# Reshaping a nanobody against a bacterial STAS/SEC14 domain protein

The starting design was a nanobody (VHH) modelled against a bacterial STAS/SEC14 domain-containing protein. The structures and binding effects described here were all inferred by computation, not observed in experiments.

Target sequence: MMEVIEDLPDGVVGIASKGRITKADYDKIVIPTIEGALKTHDKISVLFHLEDIEGMELSAMWEDTAFGLKHWSDFKRLALVSDVEWVSGMTAFFGWMIPAEVKTFKEKDVAAAREWVCTGH

Starting nanobody, numbered sequentially along its chain: EVQLVESGGGLVQPGGSLRLSCTTSTSDITFLAMGWYRQAPGKQRELVASITIDGRTKYADSMKGRFTISRDNARNTVFLEMNNLTTEDTAVYYCNAVRPAQLFFFRQYWGQGTQVTVSS

The two are predicted to dock like this:
């Protein structure tokens, strides 16, 4: 299940997910939420709270991201909150490749993640 | 389907230079980063250099100043100019390309590798 996180400053988007992430979650929640915010902001920050993630649909994992390539420079800060170890590994390995500041946080540090991603907004 | 093909490897004397290039099978695909890794016999594969689509570079400390990475975004081609080579640079050099996948995933593509041998 995926839903939008509320009570974030203008220019900051939050998305929370539990369990399996589907293509529908991506298409119906992630993309519209981010692109909606980008209609009124040149750059945004995003908080992803990925609680107890069990994986993604194969089709969702495999799709080339026209979205990711369209928006690769549209982010200020990306915070990823998860205790799942492969999430932090991916971020550590690839995070430097985009101009955004990217950090991962453990579940116990979700308040720090929220504060960090909102800084400067 | 994406294919990466390396060229420019070979045998060179110590102190010599080589220029590696890596060509992709298509210019329609945009890569966030392209780069070079190497693996000497009995050693782990290690980063040599990488360059992002907007030109930011990352070099392993031991290659800084001797190696130069560049890319041609229009042709999805990456180059590595290697100068002042030593026998410790002997390895198979692999081309690497990276693009985003869904959410925070990234997909990597690897070439078959090209041998660089530095020997008297």
């Amino acid at each position: 299940m995926m839903e939008v996180i509320e009570d974030l400053p203008d220019g900051v988007v939050g998305i929370a997910s539990k369990g399996r992430i589907t293509k529908a979650d991506y298409d119906k929640i992630v993309i519209p939420t981010i692109e909606g915010a980008l209609k009124t902001h040149d750059k945004i920050s995003v908080l992803f709270h990925l609680e107890d993630i069990e994986g993604m649909e194969l089709s969702a994992m495999w799709e080339d991201t026209a979205f990711g390539l369209k928006h690769w420079s549209d982010f200020k800060r990306l915070a990823l909150v998860s205790d799942v170890e492969w999430v932090s590994g991916m971020t550590a390995f690839f995070g430097w490749m985009i101009p955004a500041e990217v950090k991962t946080f453990k579940e116990k540090d979700v308040a720090a993640a929220r504060e960090w991603v909102c800084t400067g907004h | 389907e994406v294919q990466l093909v390396e060229s420019g490897g070979g045998l060179v004397q110590p102190g010599g230079s080589l220029r590696l290039s890596c060509t992709t099978s298509t210019s329609d695909i945009t890569f966030l980063a392209m780069g070079w890794y190497r693996q000497a016999p009995g050693k782990q594969r290690e980063l040599v250099a990488s360059i992002t689509i907007d030109g930011r570079t990352k070099y392993a400390d031991s290659m800084k100043g001797r190696f130069t990475i560049s890319r041609d975004n229009a042709r999805n081609t990456v180059f590595l100019e290697m100068n002042n080579l030593t026998t410790e640079d002997t390895a198979v050099y692999y081309c690497n390309a990276v693009r985003p996948a869904q959410l925070f995933f990234f997909r990597q593509y690897w070439g078959q590798g090209t041998q660089v041998t530095v020997s008297s």

The nanobody sat on a largely hydrophobic surface. In CDR3, Leu103, Phe104 and Phe105 lay against target residues including Tyr26, Leu80, Trp86 and Met90, while Val98, Phe106 and Gln108 gathered around target Phe94. Binder Arg99 formed a salt bridge with target Asp64. CDR1 and CDR2 covered target Trp72, Trp96 and Met97, with binder Arg56 hydrogen-bonded to the backbone of the last two.

Each mutant was built on and compared with the current lead, initially this design.

## Thr30Ser and Phe105Tyr

The mutant combining Thr30Ser in CDR1 with Phe105Tyr in CDR3 was expected to be a much weaker binder. Thr30 had only grazed target Leu69, whereas Phe105 had rested on target Met56, Trp86 and Met90. No reliable pose emerged for the mutant. Burying a hydroxyl among nonpolar groups may have been costly, but the two effects could not be separated.

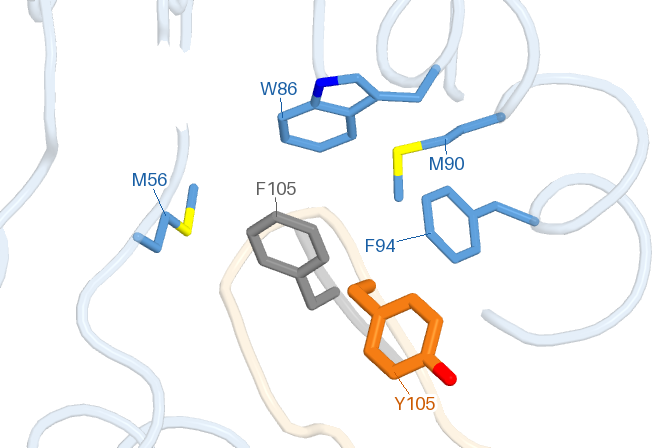
Phe105Tyr is shown with the old side chain in gray, the new one in orange, and target Met56, Trp86, Met90 and Phe94 in blue. Only one of the repeated predictions is pictured each time, with dashes for its possible hydrogen bonds; the text counts only contacts that most of the models share.

## Leu103Val

Leu103Val, in CDR3, was computed to be unfavorable. Leucine had reached target Ile21, Tyr26, Val30 and Met56, and the mutant could not be placed with confidence. Valine is also hydrophobic but shorter, so it may have failed to span this patch.

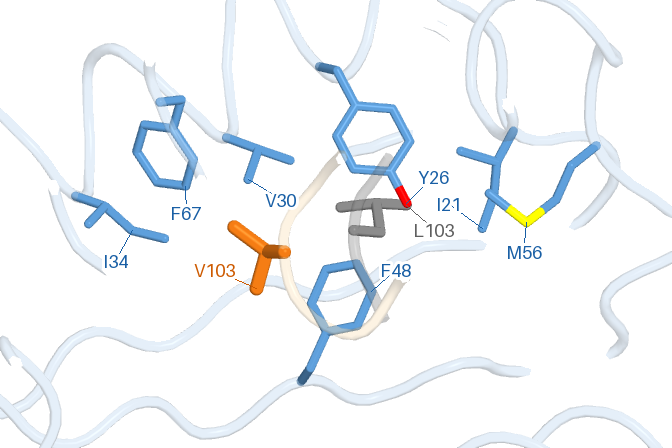
Leu103Val is shown among target residues including Ile21, Tyr26, Val30 and Met56.

## Arg107Trp and Gln108Leu

Together, Arg107Trp and Gln108Leu in CDR3 were expected to give a weaker binder. Arg107 had lightly brushed target Trp62, and Gln108 had leaned on target Phe94. The new contacts were uncertain, but the result suggested that aromatic neighbours alone do not justify making polar positions hydrophobic.

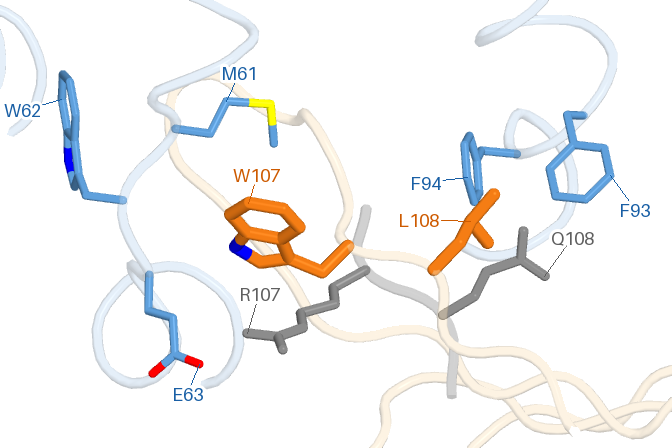
Arg107Trp and Gln108Leu appear with target Met61, Trp62, Glu63, Phe93 and Phe94.

## Val98Leu and Gln108Thr

The pair Val98Leu and Gln108Thr, at opposite ends of CDR3, was computed to be strongly unfavorable. Both original residues had touched target Phe94, and Val98 also met target Met97. Leucine might have crowded this spot, or threonine fallen short of it, but there was no dependable pose to distinguish these explanations.

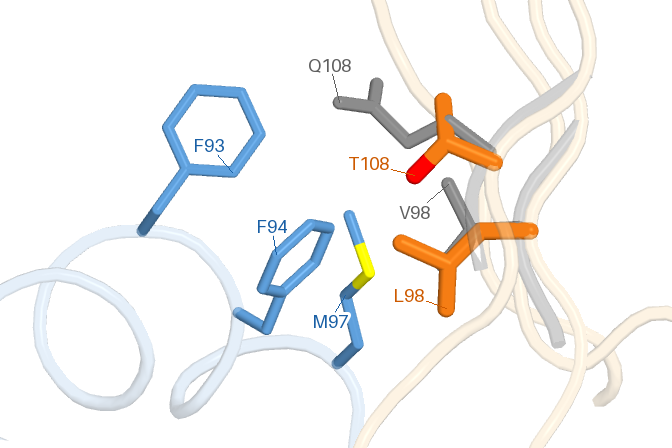
Val98Leu and Gln108Thr are overlaid on the earlier pose beside target Phe93, Phe94 and Met97.

## Thr30Lys

With Thr30Lys alone, the nanobody was expected to be a far weaker binder, and the starting design remained the current lead. Thr30 had made only glancing contact with target Leu69, and the mutant's placement was unresolved. So slight a contact did not explain so large a loss.

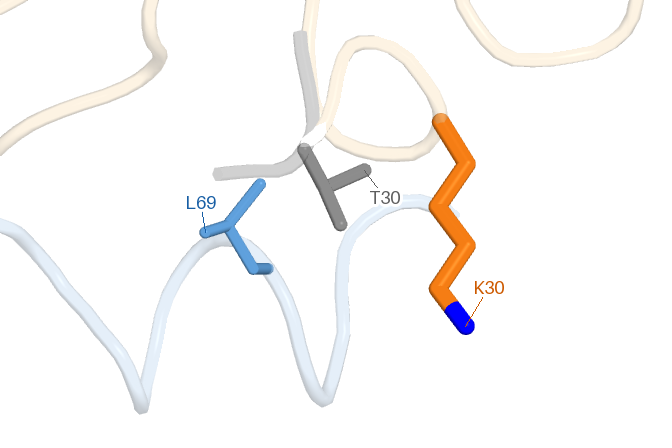
Thr30Lys is overlaid on the earlier pose near target Leu69.

## Pro100Leu and Gln102Phe

Pro100Leu and Gln102Phe in CDR3 were computed to be favorable, and both were carried forward in the current lead. Pro100 had contacted target Gly68 and Leu69, of which leucine kept only Gly68. Gln102 had touched target Tyr26, Ala60 and Thr65 and hydrogen-bonded to Glu63. Phenylalanine instead settled against target Tyr26, Val30, Phe48 and Phe67.

Neighbouring contacts shifted too. Binder Leu103 left target Tyr26 and gained Phe75, binder Phe104 gained target Phe48, and binder Phe105 gained target Leu58. Binder Arg99 lost its salt bridge to target Asp64. Better hydrophobic packing across the loop plausibly outweighed the lost polar bonds, although neither replacement could be credited alone.

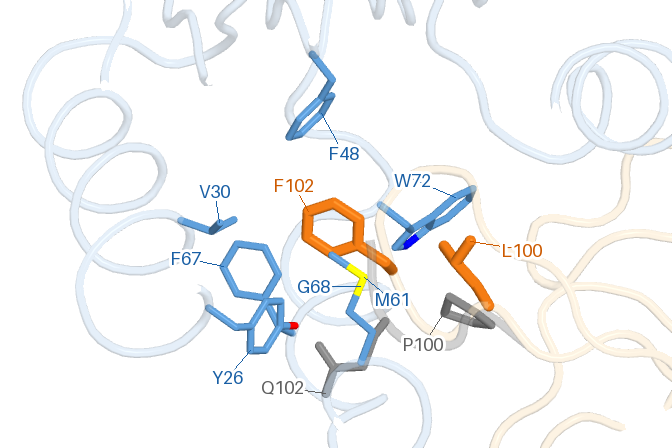
Pro100Leu and Gln102Phe are shown with target residues including Tyr26, Val30, Phe48, Phe67 and Gly68.

## Phe102Met and Phe106Gly

Introducing Phe102Met and Phe106Gly was expected to produce a much weaker binder. Phe102 had occupied the patch around target Tyr26, while Phe106 had covered target Met90 and Phe94. The mutant had no trustworthy pose. Glycine removes a side chain and loosens the backbone, making it a plausible cause, though methionine may have contributed.

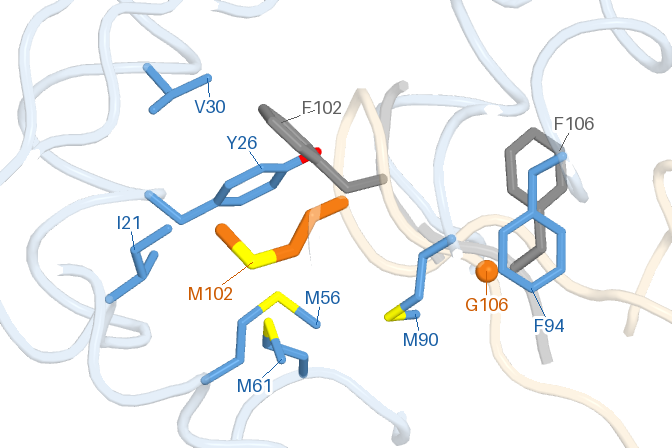
Phe102Met and Phe106Gly appear with target residues including Tyr26, Val30, Met90 and Phe94.

## Thr52Leu and Leu103Ile

Thr52Leu in CDR2, paired with Leu103Ile in CDR3, was computed to be unfavorable. Leu52 retained threonine's contacts with target Trp96 and Met97. Ile103 kept target Phe48, Phe75 and Leu78 and added Val46.

The losses lay elsewhere: binder Arg56 no longer hydrogen-bonded to the target backbone, and binder Phe105 left target Leu58. The bulkier residue at position 52 may have displaced Arg56, a reminder to inspect a replacement's neighbours as well.

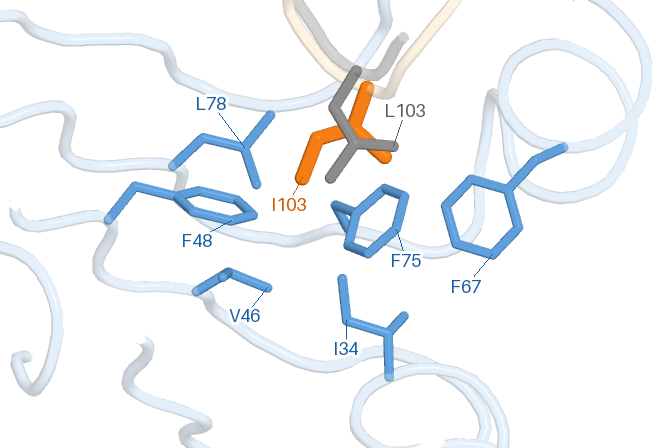
Leu103Ile is shown among target residues including Val46, Phe48, Phe75 and Leu78.

## Arg56Tyr

The CDR2 mutant Arg56Tyr was expected to be a far weaker binder. Arginine's hydrogen bonds to the backbone of target Trp96 and Met97 gave way to simple packing against Trp96, and binder Phe105 again lost target Leu58. Arginine can donate hydrogen bonds to neighbouring backbone carbonyls simultaneously, and an aromatic contact was apparently a poor substitute.

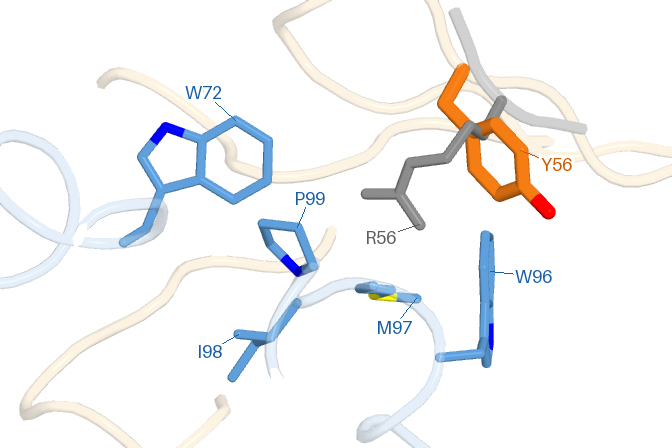
Arg56Tyr appears beside target Trp72, Trp96, Met97, Ile98 and Pro99.

## Phe102Leu

Phe102Leu was expected to yield a stronger binder, and this mutant became the current lead. Leucine kept target Tyr26 but exchanged Val30, Phe48 and Phe67 for Met61 and Asp64. Elsewhere, binder Thr30 gained target Trp72, while binder Phe105 lost target Leu58.

A smaller hydrophobic side chain may have let the nanobody seat more comfortably. Because the Leu58 contact also disappeared in this improvement, its loss probably did not account for the preceding setbacks.

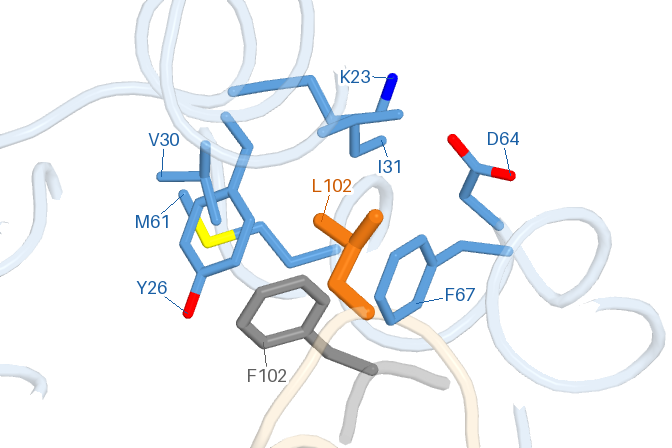
Phe102Leu is shown with target residues including Tyr26, Val30, Met61, Asp64 and Phe67.

## Leu32Arg and Leu102Asn

Combining Leu32Arg in CDR1 with Leu102Asn in CDR3 was computed to be highly unfavorable. Leu32 had nestled against target Trp72, Met97 and Ile98, and Leu102 against target Tyr26, Met61 and Asp64. No convincing arrangement was found for the mutant. Both replacements brought polar groups to mostly nonpolar surroundings, so either could have paid a penalty for shedding water.

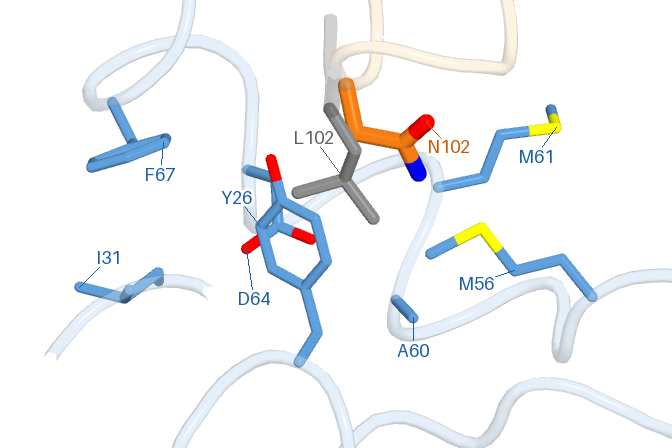
Leu102Asn appears among target residues including Tyr26, Met61 and Asp64.

## Phe104Tyr and Phe106Trp

The mutant carrying Phe104Tyr and Phe106Trp was expected to be a much weaker binder. Phe104 had fitted among target Phe48, Leu78, Leu80 and Thr91, and Phe106 against target Met90, Phe94 and Ile98. The new contacts could not be established. Although both residues stayed aromatic, these sites may have had little tolerance for an added hydroxyl or a larger ring system.

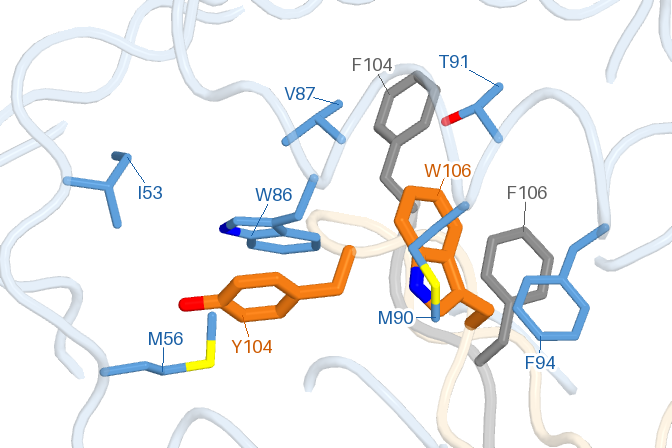
Phe104Tyr and Phe106Trp are shown with target residues including Trp86, Met90, Thr91 and Phe94.

## Thr30Gln

On its own, Thr30Gln was computed to be strongly unfavorable. Thr30 had rested on target Trp72 in the current lead, and the mutant lacked a reliable pose. Lysine had also fared badly here, as had serine within a pair. Threonine's compact, branched shape may have supported CDR1, though contacts alone did not establish this.

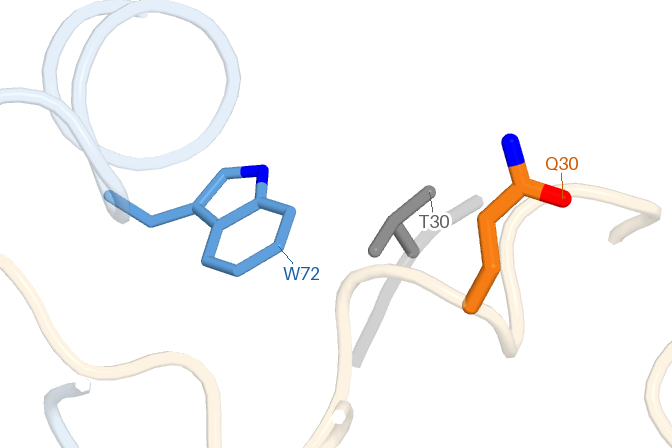
Thr30Gln is overlaid on the earlier pose beside target Trp72.

## Arg107Pro and Gln108Asp

With Arg107Pro and Gln108Asp, a far weaker binder was expected. Arg107 had by then lain along target Trp62, Glu63 and Thr65, with binder Gln108 still on target Phe94. How the mutant would sit was unclear. Proline may have distorted the loop, and removing a positive charge while adding a negative one probably suited the vicinity of target Glu63 poorly.

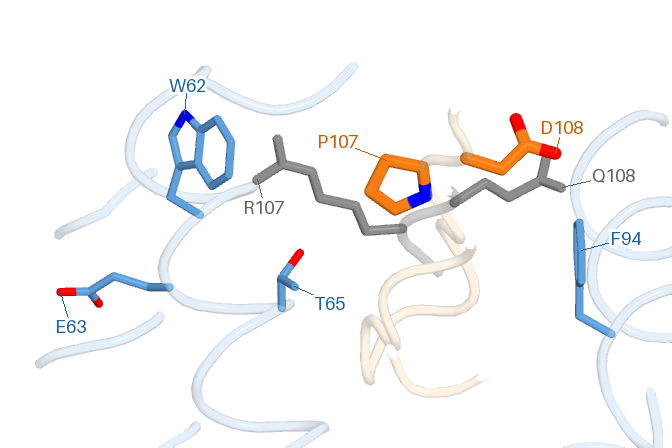
Arg107Pro and Gln108Asp appear with target Trp62, Glu63, Thr65 and Phe94.

## Phe106Trp and Arg107Ile

The replacements Phe106Trp and Arg107Ile were computed to be highly unfavorable. Trp106 kept target Met90 and Phe94 but traded Ile98 for Gly95. Ile107 gave up arginine's contacts with target Trp62, Glu63 and Thr65 and merely skimmed Met61.

Target Trp72 contacted binder Asp54 in place of Thr30, binder Leu102 lost target Asp64, and binder Phe104 exchanged target Leu78 for Leu50. These scattered changes suggested a shift in seating, which either replacement could have caused.

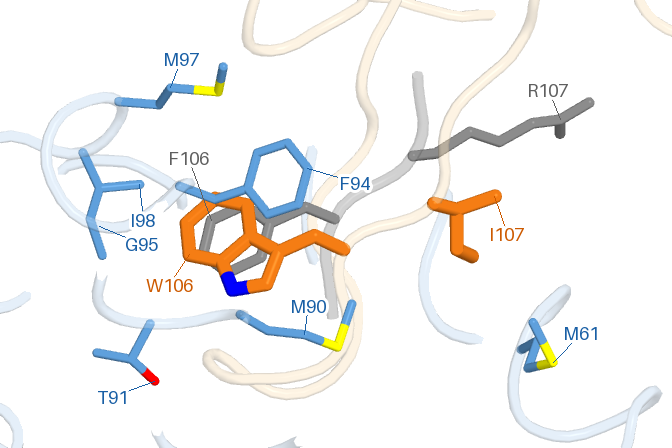
Phe106Trp and Arg107Ile are shown with target residues including Met61, Met90, Phe94, Gly95 and Ile98.

## The final design: Pro100Leu and Gln102Leu

The best design carried Pro100Leu and Gln102Leu, the latter reached by way of phenylalanine. It was expected to be a much stronger binder than the starting nanobody, and its interface was modelled with confidence.

Final sequence: EVQLVESGGGLVQPGGSLRLSCTTSTSDITFLAMGWYRQAPGKQRELVASITIDGRTKYADSMKGRFTISRDNARNTVFLEMNNLTTEDTAVYYCNAVRLALLFFFRQYWGQGTQVTVSS

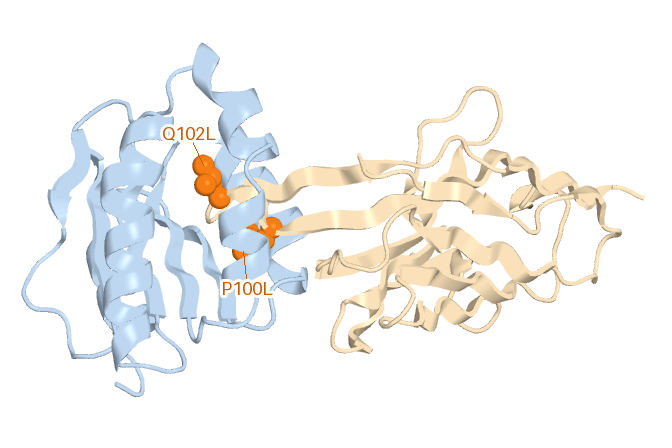
The final complex is shown with the target in pale blue, the nanobody in pale orange, and the Pro100Leu and Gln102Leu side chains as orange spheres.

## What this target wants from a binder

The predictions favored a hydrophobic CDR3 with closely fitted side chains. Leucine was preferred to phenylalanine at binder position 102, beside target Tyr26 and Met61, and to valine at 103. Leu100 accompanied the gains but was never tested alone. Binder Phe104, Phe105 and Phe106 covered the surface around target Phe48, Trp86, Met90 and Phe94, while the backbone of binder Ala101 and Leu103 hydrogen-bonded to target Gly68 and Tyr26, respectively.

Around this core, the predictions favored keeping Arg56 as a donor to the backbone of target Trp96 and Met97, and compact Thr30 beside target Trp72. Evidence for retaining the phenylalanines, nonpolar Leu32 and Val98, and polar Thr52, Arg107 and Gln108 came only from paired replacements. With that caution, the changes to avoid were polar groups in the hydrophobic patches, large size changes at position 106, and hydrophobic replacements of the binder's polar edge.